# Redesigning a minibinder against a NUDIX domain protein

The target was a NUDIX domain protein from Alphaproteobacteria.

Target sequence: MPKPVDPVEQSAALAWRRKKKRGLEYLLVTSRDTGRWVLPKGYVADGHTPPSSAAKEAWEEAGIRGEIADREIGRYCYRKLEIKGGGTLNVAVFPLKVAELADSWPEKSQRTRKWMDPEAAAKAVAEPELKTLLAAFARQFAETD

Starting binder sequence: NEEEEKEILLQEFYQLVEYVLEEGKFKDEEQREIFRKVARAINPAIQKDIEKFTPEIFKILIEGIKIFLQ

Computed backbone of the complex, before any changes:
Amino acid sequence: MPKPVDPVEQSAALAWRRKKKRGLEYLLVTSRDTGRWVLPKGYVADGHTPPSSAAKEAWEEAGIRGEIADREIGRYCYRKLEIKGGGTLNVAVFPLKVAELADSWPEKSQRTRKWMDPEAAAKAVAEPELKTLLAAFARQFAETD
Amino acid sequence: NEEEEKEILLQEFYQLVEYVLEEGKFKDEEQREIFRKVARAINPAIQKDIEKFTPEIFKILIEGIKIFLQ
Repeated sequence: MPKPVDPVEQSAALAWRRKKKRGLEYLLVTSRDTGRWVLPKGYVADGHTPPSSAAKEAWEEAGIRGEIADREIGRYCYRKLEIKGGGTLNVAVFPLKVAELADSWPEKSQRTRKWMDPEAAAKAVAEPELKTLLAAFARQFAETD
Repeated sequence: NEEEEKEILLQEFYQLVEYVLEEGKFKDEEQREIFRKVARAINPAIQKDIEKFTPEIFKILIEGIKIFLQ
């Protein structure tokens, strides 16, 4: 069995809801730089656990209030630029059951948010391992339903 | 392989855009905002037509962006 190994560098919130007719949906946001679809994420803030930091990012970036899980469902990685020393940066992903979306939040003017079904969300994000996590959570969710 | 190389270069492109917006050498804020607008215009094409983006195209984009780091 794989060991739990690396400290969490960044954490992300996989915000989800279940709708009767549409089923499971994820809330994604646009990045501020290129406008690409991403999960709310950031470096784990001082004084926070990785999940509480992910919940903080979900609020700041997307106006999400809800219940974040204590355990990550997985991680995805990306390479750091060589100008920044290279290597990989990992992001731990925590599911967040959405209770409410606010109409006003810190980064509202800089970002768009959108509900997507798991297939659309996986297509929308760029990171291959993140696509895999989105699909896996949807399967796991269906099995426990 | 080519698909794996393309994925790596795509991630590098996104990270480099972010880095240049933060640390890049722009003449003024207007130039920085033009850079941001161009990056935002390119992204939908990437999202829609990734098959048309070759590793060579990404390498050209990345080299062009690095000019702002000099």

All structures and binding outcomes here are computed predictions, with no affinity measurements behind them.

## Helix 1 and its neighbours on the target

The first step was E7V+Y14F, in binder helix 1. E7 grazed target P128, while Y14 lay against target T34, R36 and A126. The variant was predicted to bind more weakly, so the starting design stayed. It could not be placed reliably on the target, and the effects of the two changes could not be separated.

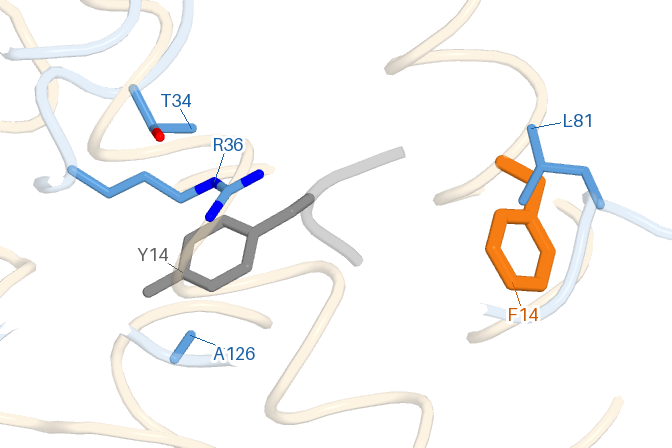
Y14F is shown with the variant laid onto the earlier pose, the old side chain gray, the new one orange, and target T34, R36, L81 and A126 blue. These views use one predicted model apiece and draw its polar contacts as dashes; the text goes by what most predictions agree on, which may be fewer bonds.

Q11L replaced a glutamine that hydrogen-bonded to the backbone of target A126. This design was predicted to bind more tightly and became the best design so far. L11 rested against target E127, and binder R36 gained a salt bridge to target D33, although binder N43 lost its packing against target R36. Covering the nonpolar part of E127 may have been worth more than the hydrogen bond.

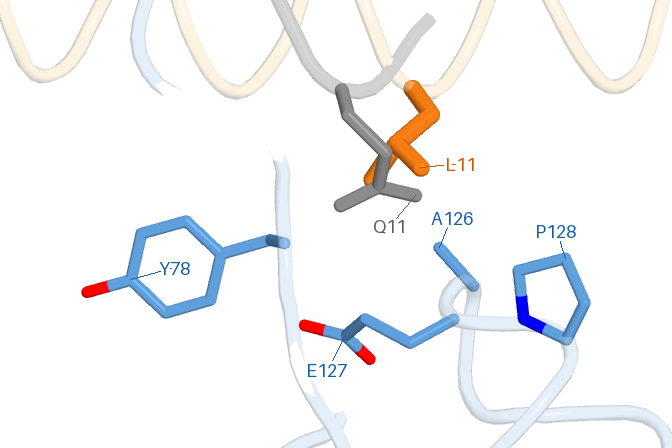
Q11L is shown with target Y78, A126, E127 and P128.

Next, L16V shortened a side chain that leaned on target L81. Tighter binding was predicted, and the change was kept. Valine still touched L81, so the contacts did not explain the gain.

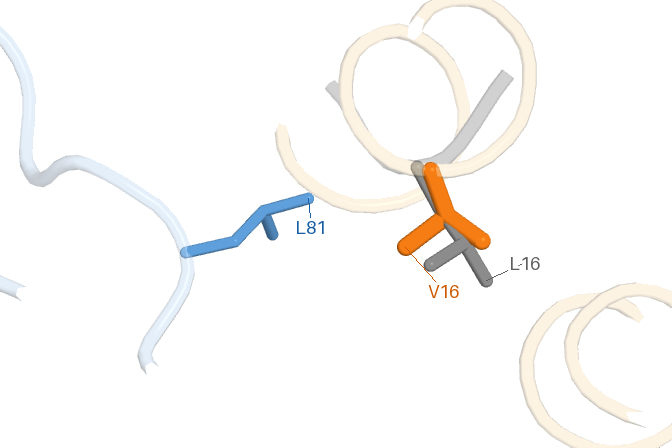
L16V is shown beside target L81.

In L11W+Y19E+E22K, the outgoing leucine touched target E127, the tyrosine covered target L81, I83 and K84, and the glutamate brushed K84. Predicted to bind more weakly, the combination was dropped. W11 spread across target R36, Y78, A126 and E127, but E19 kept only L81 and K22 had no lasting partner. The tryptophan's wider reach may not have offset the losses along the target loop.

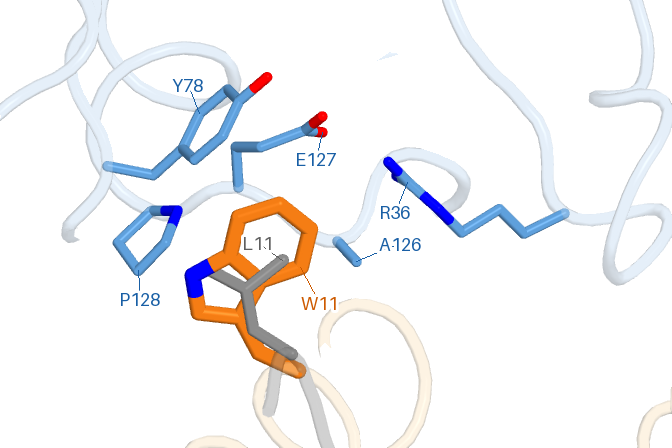
L11W is shown with target R36, Y78, A126, E127 and P128.

E22M altered only the glutamate that brushed target K84. Predicted binding was about the same, and the change was not adopted. Methionine found no stable partner, and binder V16 lost contact with target L81. Position 22 apparently contributed little in this design.

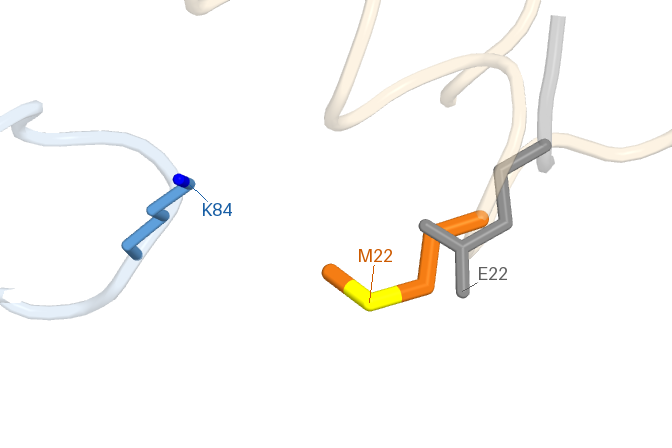
E22M is shown near target K84.

Y14F, now alone, removed the hydroxyl from the ring lying against target T34, R36 and A126. The variant was predicted to bind much more weakly and was discarded. No dependable complex emerged. Because phenylalanine keeps the ring, the loss pointed to a polar role for the hydroxyl, although no hydrogen bond had been identified for it. The same change could account for the first step's result.

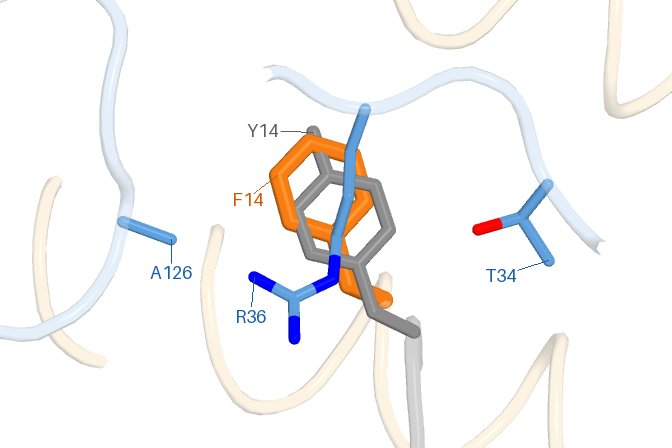
Y14F is shown with target T34, R36 and A126.

## The target loops around T34 and L81

N43S+I57T changed a helix 2 asparagine that skimmed target T34, G35 and R36, and a helix 3 isoleucine with no regular target contact. The pair was predicted to bind more weakly and was set aside. S43 settled against T34, while T57 stayed clear of the target. Serine's shorter reach or poorer packing within the binder might have been responsible.

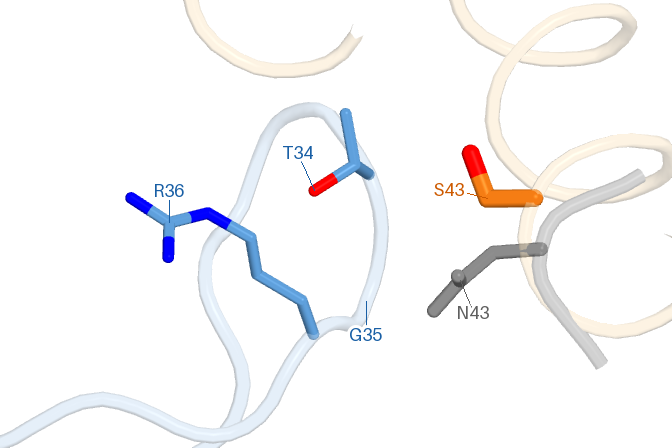
N43S is shown with target T34, G35 and R36.

Y19E+E23N replaced the tyrosine covering target L81, I83 and K84, along with a glutamate that had no lasting target partner. The result was predicted to bind more tightly, and both changes were carried forward. E19 lay against target R79, L81 and E82 and hydrogen-bonded to the backbone of E82 and I83, while N23 touched I83. Binder E18 gained packing against target Y78, and binder E22 gained a hydrogen bond to target Y43 and a salt bridge to target R79.

A carboxylate can accept hydrogen bonds from backbone amides, which may have helped reseat the helix along this loop. Y19E had also appeared in a losing combination, so any benefit seemed to depend on the accompanying changes.

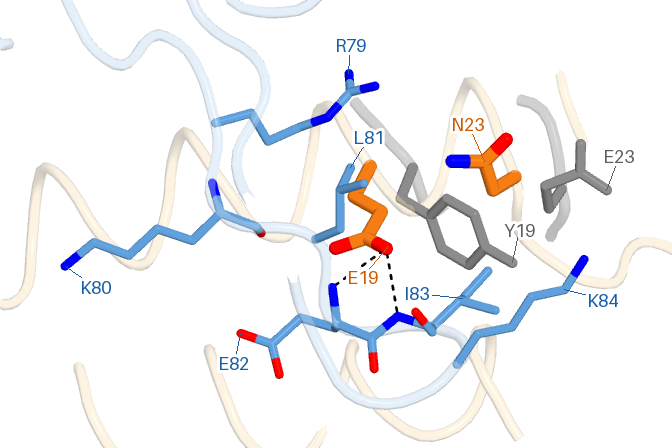
Y19E+E23N is shown with target residues R79 through K84.

The next step, L11Y+L69E, exchanged two leucines: L11 touched target A126 and E127, and L69 in helix 3 touched target E82 and I83. Predicted binding weakened, and both leucines stayed. Y11 additionally reached target P128, but E69 kept only I83. Binder E22 lost its bond to target Y43, and binder N43 its packing against target T34. Repulsion between E69 and target E82 was one plausible cause, and excess bulk at binder position 11 another.

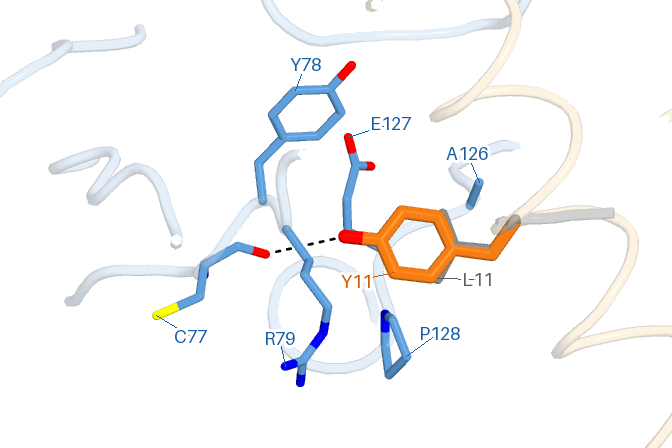
L11Y is shown with target C77, Y78, R79, A126, E127 and P128.

A39P changed a helix 2 alanine in light contact with target D33 and T34. This variant was predicted to bind far more weakly and was rejected. Its position on the target was uncertain. Proline lacks the amide hydrogen that a helix uses for backbone bonding, so it probably distorted the segment carrying binder R36, R40 and N43.

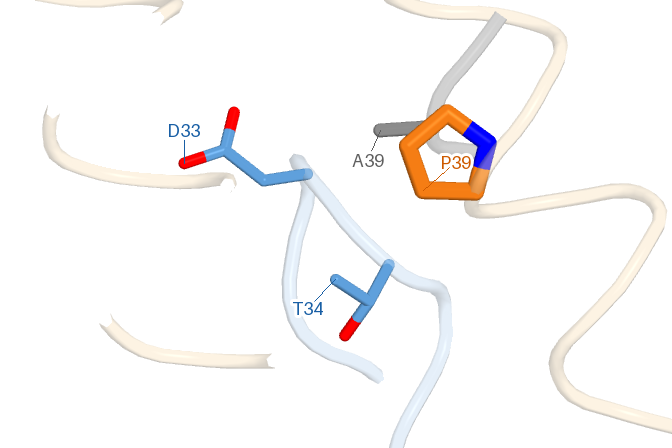
A39P is shown beside target D33 and T34.

E18D+E19M+A39S followed. E18 touched target D33, formed a salt bridge with target R36 and hydrogen-bonded to target Y78 and R79. E19 held the backbone of target E82 and I83, and A39 grazed target D33 and T34. The trio was predicted to bind more weakly than the best design so far and was not kept. D18 retained the Y78 bond but lost the salt bridge and sat near the like-charged D33. M19 lost the backbone bonds, and binder E22 its bond to target Y43, while S39 grazed the same residues as alanine. The thinner polar network was the likely cost.

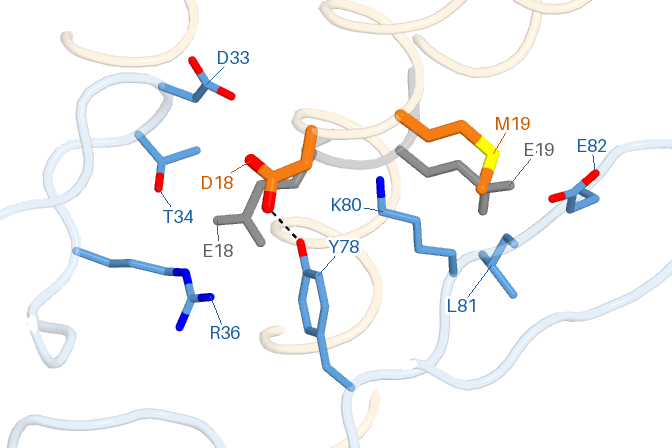
E18D+E19M is shown with target D33, T34, R36, Y78, K80, L81 and E82.

## The interface rim and target Y78

L10A+V17A+I50L involved only one steady target contact, that of V17 with target T34. L10 in helix 1 and I50 in a binder loop had none. The design was predicted to bind more tightly, and all three changes were retained. A17 only brushed T34, while binder E18 gave up packing against target D33 and Y78 to touch and hydrogen-bond with T34. Binder N43 gained a bond to the backbone of target G35. The smaller alanine may have made room, though no change was tested alone.

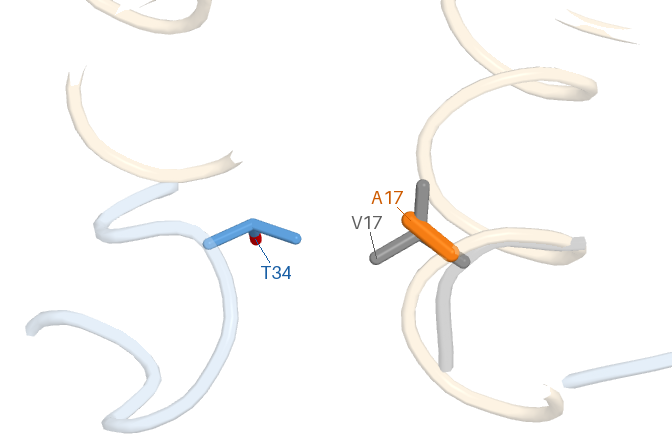
V17A is shown beside target T34.

In A45K+K59R+K66E, neither A45 in helix 2 nor K59 in helix 3 regularly touched the target, whereas K66 in helix 3 formed a salt bridge with target E82. Much weaker binding was predicted, and the set was dropped. No reliable complex was obtained, but reversing the charge at position 66 plausibly turned attraction into repulsion.

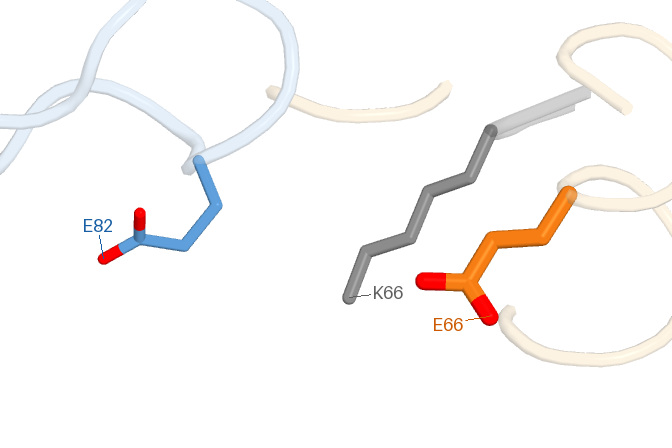
K66E is shown beside target E82.

Q15M+P44K+A45K replaced a helix 1 glutamine that touched target R79 and hydrogen-bonded to the backbone of target Y78, plus two helix 2 residues without stable target contacts. Predicted to bind more tightly, this became the best design so far. M15 lay against Y78, and neither lysine engaged the target. Binder R36 and R40 gained bonds to the backbone of target R32 and D33, respectively, while binder E18 lost its bond to Y78 and binder E19 its contact with R79.

Methionine may have suited the aromatic ring, or removing proline may have relaxed helix 2. The presence of A45K also suggested that it had not caused the previous loss by itself.

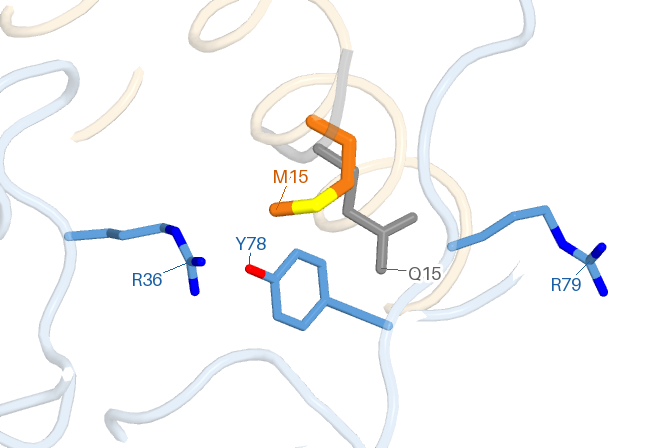
Q15M is shown with target R36, Y78 and R79.

## The charged patch at target D33 and R36

E18S+L69F replaced a leucine touching target I83 and a glutamate that sat near target D33, hydrogen-bonded to target T34 and paired with target R36. The variant was predicted to bind more weakly and was left behind. S18 hydrogen-bonded to D33 but lost the T34 and R36 interactions, F69 made no lasting contact, and binder R36 lost its salt bridge to D33. These losses seemingly outweighed any relief of charge repulsion.

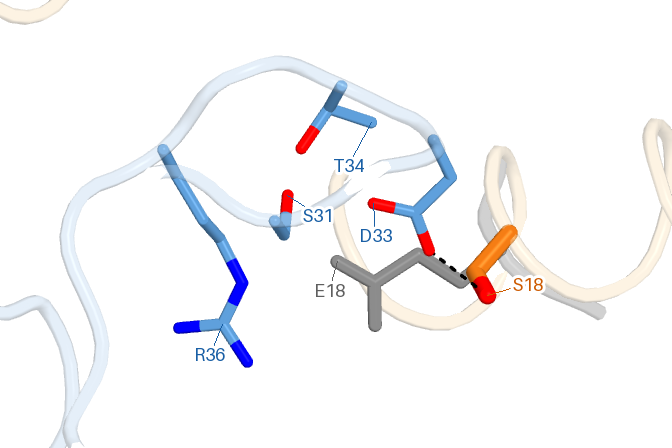
E18S is shown with target S31, D33, T34 and R36.

E18S+E22K removed the same partner of target T34 and R36 and reversed the charge of E22, which by then had no regular target contact. This pair was predicted to bind much more weakly and was rejected. No trustworthy placement emerged. Losing the salt bridge while adding positive charge near target R79 and K84 might explain the drop.

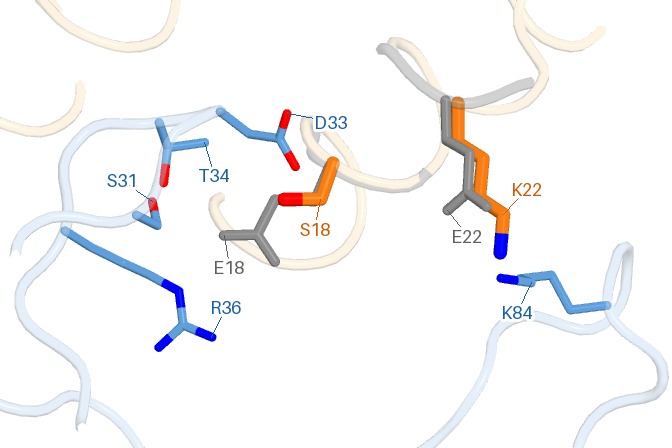
E18S+E22K is shown with the variant laid onto the earlier pose, beside target S31, D33, T34, R36 and K84.

## The whole interface

The best design overall carried L10A+Q11L+Q15M+L16V+V17A+Y19E+E23N+P44K+A45K+I50L. It was predicted to bind far more tightly than the starting design, with a confidently modelled interface.

Final binder sequence: NEEEEKEILALEFYMVAEEVLENGKFKDEEQREIFRKVARAINKKIQKDLEKFTPEIFKILIEGIKIFLQ

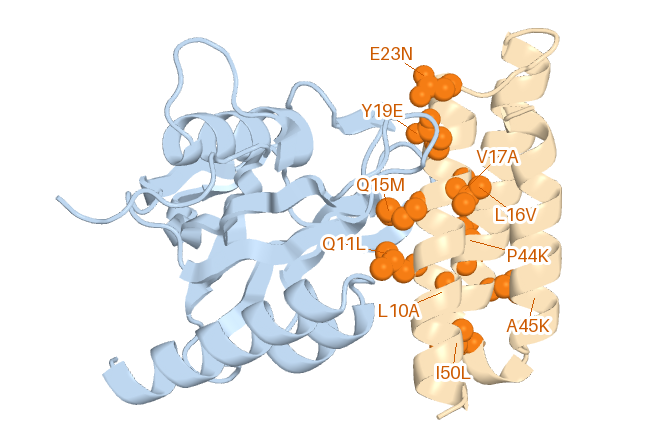
The final complex is shown with the target pale blue, the binder pale orange and the side chains that differ from the start as orange spheres.

The predictions favored an interface carried by binder helix 1, with tyrosine at position 14 and glutamate at 18 facing target T34 and R36. Moderately sized nonpolar side chains flanked them: L11 against target A126 and E127, M15 against target Y78, and V16 against target L81. A small residue at 17 and the E19 and N23 pair also featured, although these, like M15, were favored only in combinations. From helix 2, binder R36, R40 and N43 supplied hydrogen bonds to the target backbone from R32 to G35, and binder R36 paired with target D33. In helix 3, L69 covered target I83.

The clearest things to avoid were phenylalanine at binder position 14 and proline at 39. Combined changes also argued, less directly, against large aromatics at 11, shorter side chains at 18, lysine at 22, and acidic residues at 66 or 69 near target E82.